# Mutating a minibinder against DNA primase

The target is DNA primase: MEHEPLQPLSSSQREALEEATSSYQGAVTADVARYLVSRGIGREEAATFRLGVVADPFPGHDRFRGFLAIPYLDRNGRPLSIRFRCLQDHNHRDFFHGKYMSLAEEPPRTYNIRAIHEAHDTIHIAEGEFDAMVLNKVGLPAVAIPGAQAWLGRHRRMLAGFSRTYVWGDPDDAGADFTNKVCRSLRSAKGVRLRGGDVTDIYMSGGADALHALISKEAAA

The starting minibinder is: MTLIERVFESLSRRVPEVREVFDEESYRRFERRVKDRGLTTAADIEAVLRRSLREEALRKYPPS

The predicted pose of the binder on its target:
């Protein structure tokens, strides 16, 4: 059971994260930008979410050289942590890492908490950061809570004030389990039934209209 | 009971996090928002209470 709040970051931790995030933003190459576009993430989204590439690793980031840097931003656009994504098309275990990496002992954080402050009466939850970026792009305020055992009491408390919470679980057994856990935890929660892939897949095939159609269908049910 | 108190009691029963998160200062902030805006319907007061709950949860359990 989750029982303790996250420890506040020191001023020096915040400064180091900001410096690293800003440095990595400047290192996005044309190839990486094309990859992001293939996932529905254009230049505007990359700038808004401060995506970057670890071209010149800061202390502690050496093993993430060449990874996409995904900063978890506070309400003011300042980083609280950075999650790293391998951009190589290879078997990640054969190269001694996962596709997504975090610093050791980094607590599970909610992606894009600005959405909690900005949303009206409805919030959207995705499992992955790219899905949350795409939902926000199409006007559906969204957070991401990635990880197999990610749903905690602090997430329940911060989201309990919404009248409706749409859960965009991946269309596999793990996504269904996540959706069920959230729905058991929050009375306002309702799962969105995905067809044809995850949120980014649906966006790339049918655009914003396809995502909004799924919400209209669930609202009517 | 006042309308504000009735809405608070009603939502607290449906959303247990209201009492889990709210302390006396939280309630006072919520009550002031309602009064300053001159809200007179249960629906409008509940909307403010839900917004207040999000703000209080983030204040008491910050994500950083």
């Amino acid at each position: 059971m989750e029982h303790e709040p996250l420890q506040p970051l020191s001023s020096s931790q915040r400064e180091a994260l900001e410096e690293a995030t800003s440095s990595y933003q400047g290192a996005v190459t044309a190839d990486v930008a094309r990859y992001l576009v293939s996932r529905g993430i254009g230049r505007e989204e990359a700038a808004t979410f401060r995506l970057g590439v670890v071209a010149d690793p800061f202390p502690g980031h050496d093993r993430f050289r060449g990874f996409l840097a995904i900063p978890y931003l506070d309400r003011n656009g300042r980083p609280l942590s950075i999650r790293f994504r391998c951009l190589q098309d290879h078997n990640h275990r054969d190269f001694f890492h996962g596709k997504y990496m975090s610093l050791a002992e980094e607590p599970p954080r909610t992606y894009n908490i600005r959405a909690i402050h900005e949303a009206h009466d409805t919030i959207h939850i995705a499992e992955g950061e790219f899905d949350a970026m795409v939902l926000n792009k199409v006007g559906l305020p969204a957070v991401a809570i990635p990880g197999a055992q990610a749903w905690l009491g602090r997430h329940r408390r911060m989201l309990a004030g919404f009248s409706r919470t749409y859960v965009w679980g991946d269309p596999d057994d793990a996504g269904a389990d996540f959706t069920n856990k959230v729905c058991r935890s929050l009375r306002s929660a309702k799962g969105v039934r995905l067809r044809g892939g995850d949120v980014t897949d649906i966006y790339m095939s049918g655009g914003a209209d396809a995502l909004h159609a799924l919400i209209s269908k669930e609202a009517a049910a | 009971m006042t309308l504000i108190e009735r809405v608070f009691e009603s939502l607290s029963r449906r959303v247990p996090e209201v009492r889990e998160v709210f302390d006396e200062e939280s309630y006072r902030r919520f009550e002031r928002r309602v009064k300053d805006r001159g809200l007179t319907t249960a629906a409008d007061i509940e909307a403010v209470l839900r917004r207040s709950l999000r703000e209080e949860a983030l204040r008491k359990y910050p994500p950083s």

Every structure and binding effect described here is predicted by computation, not measured in a laboratory.

## 1. What does Pro63Gly do near the binder's tip?

Pro63, in the binder's C-terminal loop, rests against target Ile113 and makes a backbone hydrogen bond to target Arg109.

Result: The variant is predicted to bind more tightly and becomes the baseline. Gly63 keeps the hydrogen bond but leaves Ile113. Elsewhere, binder Arg54 gains contact with target Ile116, while binder Glu55 forms a salt bridge with target Arg75 and a hydrogen bond to His117. Glycine's flexibility may let the neighboring helix settle better.

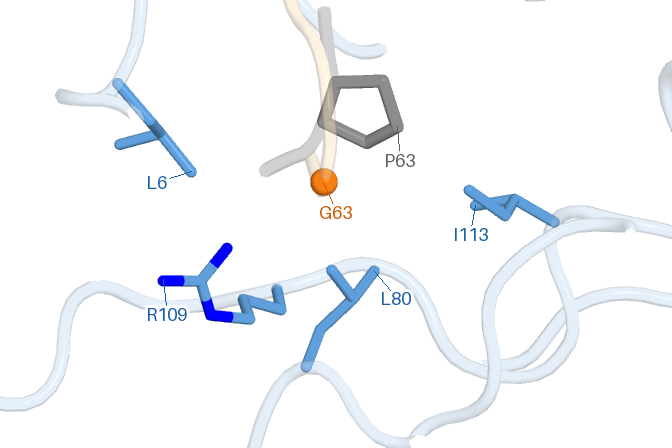
Pro63Gly with target Leu6, Leu80, Arg109 and Ile113, showing the old side chain in gray, the new in orange and the target's residues in blue. In every panel, a dashed line is a polar contact in that particular model; the description keeps to bonds found in a majority of the models.

## 2. Does Asp36Glu affect binding?

Asp36 sits in the binder's third helix, with no steady target contact.

Result: Predicted binding is about the same, so the baseline stays. Glu36 makes no steady contact either, and a slightly longer acid probably matters little away from the interface.

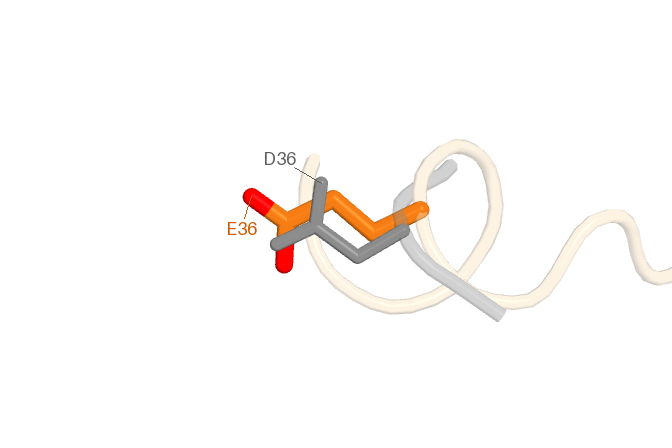
Asp36Glu, with no target residue close enough to draw.

## 3. How does Leu53Ile compare?

Leu53, in the binder's fourth helix, lies against Ala160 and Gly161 of the target.

Result: The prediction hardly moves, and Leu53 stays. Ile53 touches only Gly161. Binder Arg50 gains a hydrogen bond to that glycine's backbone, while binder Arg54 loses contact with it. These small shifts may offset one another.

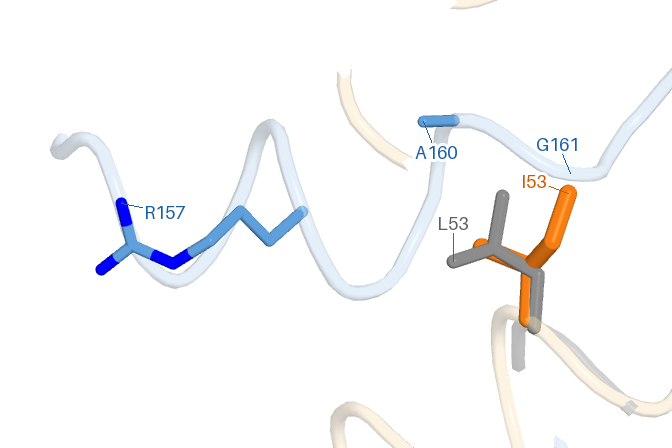
Leu53Ile beside target Arg157, Ala160 and Gly161.

## 4. What follows from Val15Ala?

Val15, in the loop after the binder's first helix, leans on target Ala160.

Result: This variant is predicted to bind more weakly and is dropped. Ala15 has no steady target contact. Valine's branched side chain apparently supplies the reach needed for this small hydrophobic patch.

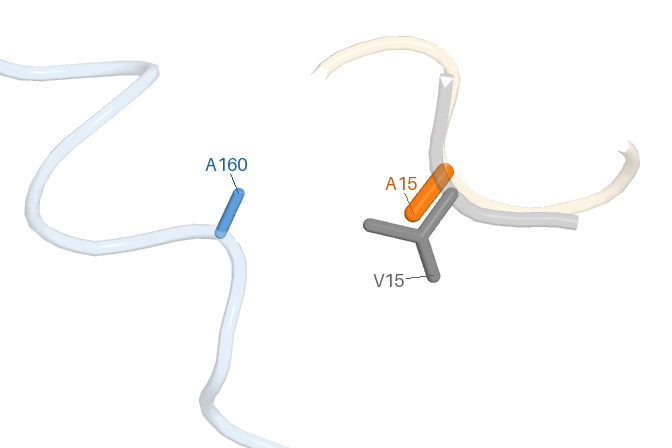
Val15Ala next to target Ala160.

## 5. What happens with Arg54Gln?

From the binder's fourth helix, Arg54 touches target Ile116, Gly161 and Phe162 and hydrogen-bonds to the backbone of Ala119 and His120.

Result: Weaker binding is predicted, so Arg54 remains. Gln54 still touches Gly161 and Phe162, but loses Ile116 and the hydrogen bonds. Binder Arg51 also loses its bond to the backbone of target His117. Glutamine probably lacks the length and the charged, hydrogen-donating tip that suit the backbone carbonyls just past this target helix.

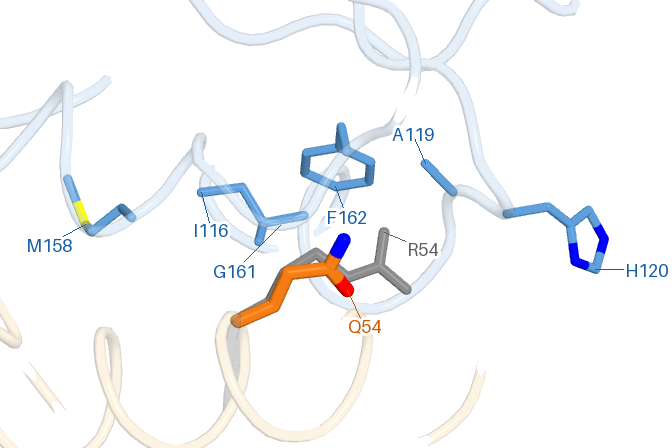
Arg54Gln with target Ile116, Ala119, His120, Met158, Gly161 and Phe162.

## 6. What does Pro62Phe change?

Pro62 ends the binder's fourth helix and only grazes target Leu6.

Result: The model predicts tighter binding, and Phe62 joins Gly63 in the baseline. The ring settles against target Arg154, His155 and Met158. Binder Arg50 gains a hydrogen bond to the backbone of target Gly161, and binder Tyr61 pairs backbones with target Leu6.

In exchange, Tyr61 loses its hydrogen bond to target Arg157, and binder Ser64 gives up a backbone bond with target Thr110 and contact with Met158. Covering a surface that proline left unused likely outweighs those losses.

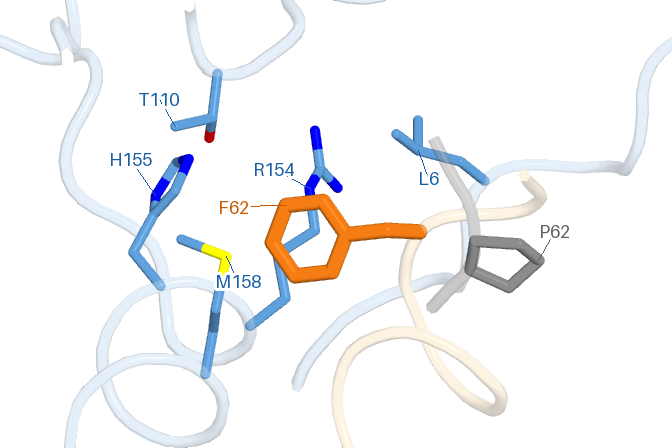
Pro62Phe among target Leu6, Thr110, Arg154, His155 and Met158.

## 7. How does Arg54Tyr fare?

Binder Arg54 lies along target Ile116, Gly161 and Phe162 while bonding to the backbone of Ala119 and His120. Tyrosine offers a ring and a hydroxyl instead.

Result: The variant is predicted to bind more weakly, and the baseline holds. Tyr54 touches target Ile116, His117 and Met158 and hydrogen-bonds to His117, but the backbone bonds vanish. Binder Leu53, Glu55 and Leu58 also lose their links to target Gly161, His117 and Ile116, respectively. Glutamine gave up the same backbone bonds, which suggests they are central to arginine's value.

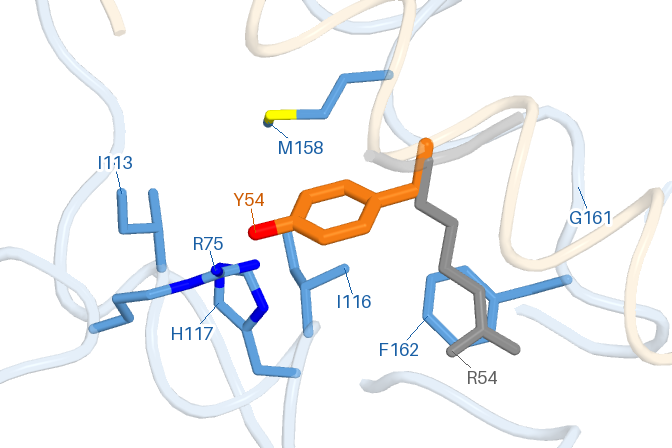
Arg54Tyr with target Arg75, Ile113, Ile116, His117, Met158, Gly161 and Phe162.

## 8. What difference does Leu53Gln make?

This mutation puts a polar side chain where binder Leu53 meets target Ala160 and Gly161.

Result: Little change in binding is predicted, and leucine is retained. Gln53 replaces the nonpolar contacts with hydrogen bonds to the backbone of target Arg157 and Gly161. With isoleucine also tolerated, this spot seems to accept either hydrophobic cover or a polar partner.

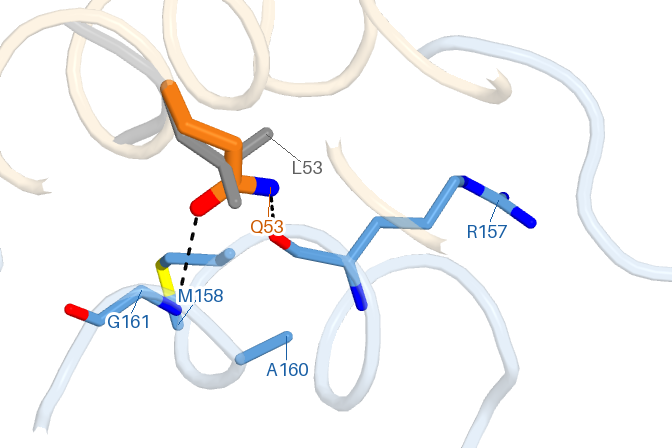
Ser-free view aside, Leu53Gln is shown with target Arg157, Met158, Ala160 and Gly161.

## 9. What does Ser64Leu do at the C-terminus?

Ser64, the binder's last residue, touches Leu80 on a target strand.

Result: Leu64 is predicted to bind more tightly and is carried forward with Phe62 and Gly63. It contacts both Leu80 and Ile113 on the target, a hydrophobic pair that plausibly suits leucine better than small, polar serine. The gain comes even though binder Glu55 loses its bonds to target Arg75 and His117, and binder Tyr61 leaves target Pro5.

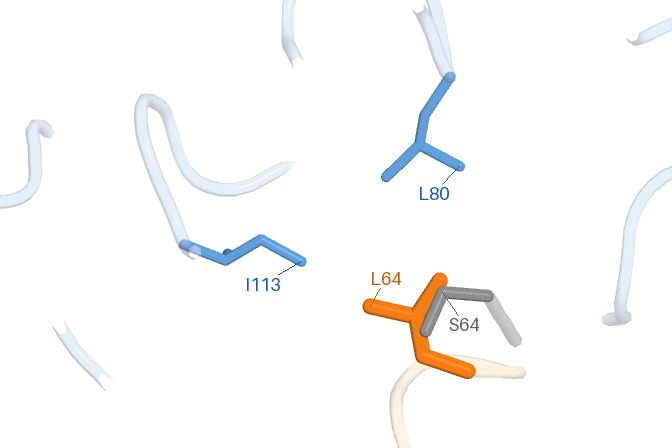
Ser64Leu beside target Leu80 and Ile113.

## 10. Does Arg14Gln matter?

Arg14, in the binder's first helix, only brushes target Arg187.

Result: Predicted binding is essentially unchanged, so the mutation is not kept. Gln14 is just as marginal a neighbor to Arg187. Any repulsion between the arginines was probably too faint to matter.

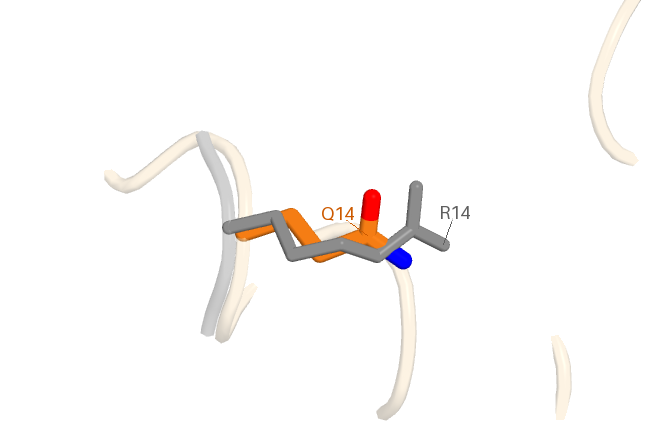
Arg14Gln, with no target residue near enough to appear.

## 11. What comes of reversing a charge with Glu55Lys?

In the current baseline, Glu55 on the binder's fourth helix makes only glancing contact with target His117.

Result: The variant is expected to bind about as well as the baseline, which stands. Lys55 has no steady target contact. Glutamate's earlier salt bridge had already gone with Ser64Leu, so there was probably little left to lose.

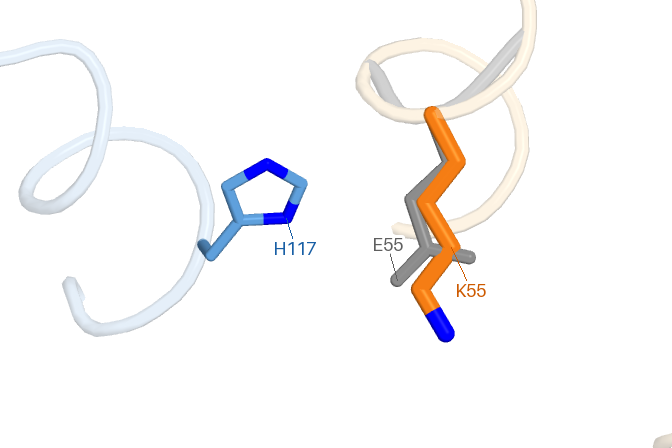
Glu55Lys near target His117.

## 12. Does Lys60Arg shift anything?

Lys60, late in the binder's fourth helix, skims target Pro5.

Result: No appreciable change in binding is predicted, and Lys60 stays. Arg60 keeps the positive charge and the faint contact, consistent with a peripheral position. Binder Glu20 ends up near the like-charged target Glu2, without an evident penalty.

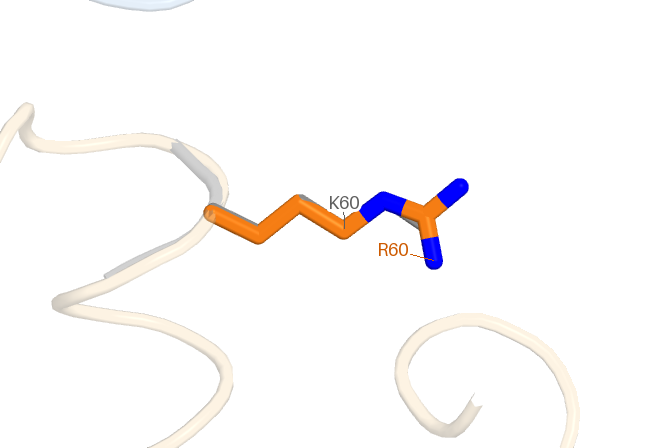
Lys60Arg, with no target residue within drawing range.

## 13. What is the effect of Arg50Thr?

Arg50, in the binder's fourth helix, rests on target Gly161 and hydrogen-bonds to its backbone.

Result: Predicted binding stays level, leaving the baseline as it is. Thr50 hardly reaches Gly161, and binder Leu53 loses contact with it too. A new salt bridge between binder Glu17 and target Arg187 may compensate, or Arg50 may simply contribute less than its contacts suggest.

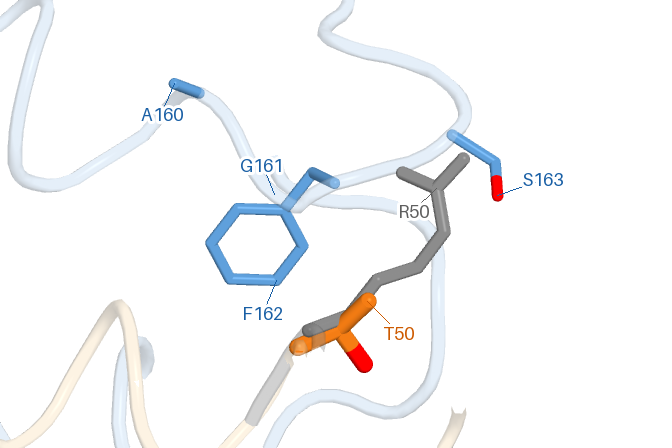
Arg50Thr with target Ala160, Gly161, Phe162 and Ser163.

## 14. How does Leu64Phe compare?

Leu64, at the end of the binder, sits against target Leu80 and Ile113.

Result: The two are predicted to bind about equally, so leucine remains. Phe64 touches the same pair, and binder Pro16 gains contact with target Arg187. The patch seems to reward a sizeable hydrophobic side chain, aromatic or not.

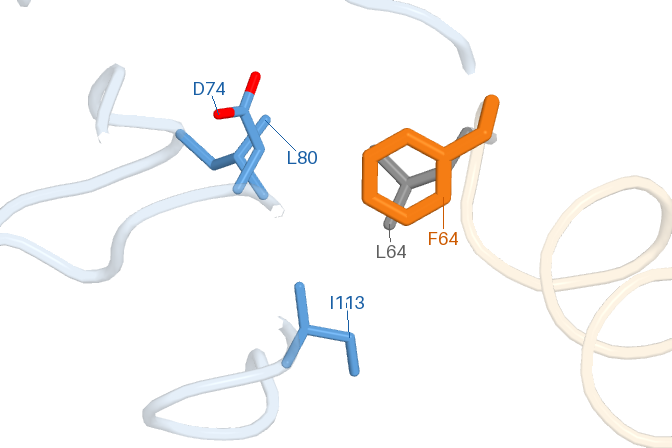
Leu64Phe with target Asp74, Leu80 and Ile113.

## 15. What happens with Ala57Leu?

Ala57, in the binder's fourth helix, lies against target Arg157 and Met158.

Result: The variant is predicted to bind far more weakly and is set aside. Leu57 touches Arg157 but not Met158. Binder Glu17 loses its packing against target Arg156, while binder Glu20 loses its salt bridge to Arg156 and its packing against Arg157. Binder Tyr61 gains contact with target Pro5 and a hydrogen bond to Arg157, which evidently cannot compensate. The extra bulk likely pushes the binder's second helix out of position on the target.

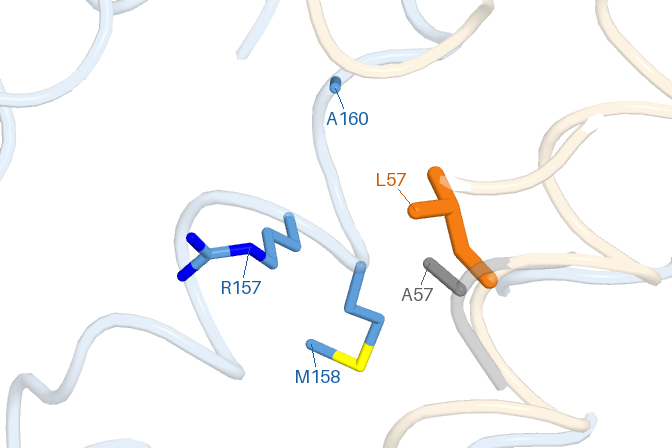
Ala57Leu against target Arg157, Met158 and Ala160.

## 16. And what about Ala57Arg?

Here a long, positive side chain replaces binder Ala57 where it meets target Arg157 and Met158.

Result: Far weaker binding is predicted, and Ala57 stays. The model finds no reliable placement for this binder, so its contacts cannot be read. Crowding would explain both substitutions at this position, and repulsion from the target's arginines may add to it here.

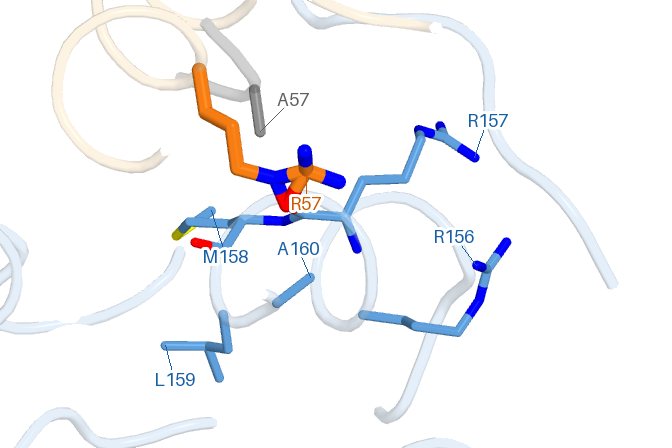
Ala57Arg with target Arg156, Arg157, Met158, Leu159 and Ala160.

## What the target wants

The best design is Pro62Phe + Pro63Gly + Ser64Leu. It is predicted to bind far more tightly than the starting minibinder, and its interface is modelled with confidence.

Its sequence is: MTLIERVFESLSRRVPEVREVFDEESYRRFERRVKDRGLTTAADIEAVLRRSLREEALRKYFGL

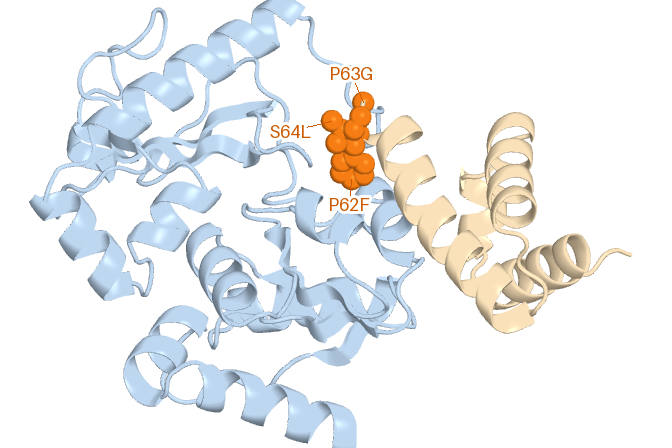
The final complex, with the target in pale blue, the binder in pale orange and the side chains that differ from the start as orange spheres.

The predictions favor a binder that fits closely along the target helix carrying Arg154 to Ala160. That means a small alanine at binder position 57, valine at 15 to reach Ala160, and an aromatic ring at 62 against Arg154, His155 and Met158. At the tail, they favor glycine over proline at 63, and leucine or phenylalanine at 64 to cover target Leu80 and Ile113.

Binder position 54 does best with arginine, which bonds to the target backbone at Ile116, Ala119 and His120. Binder Glu17 and Glu20 meet the target's Arg156 and Arg157, binder Arg51 bonds to the target backbone, and binder Val21, Leu58 and Tyr61 add packing, though none of these was mutated.

Binder positions 14, 36, 50, 53, 55 and 60 tolerate the substitutions tried. The predictions argue against shrinking Val15, replacing Arg54 with glutamine or tyrosine and, above all, putting a bulky side chain at 57.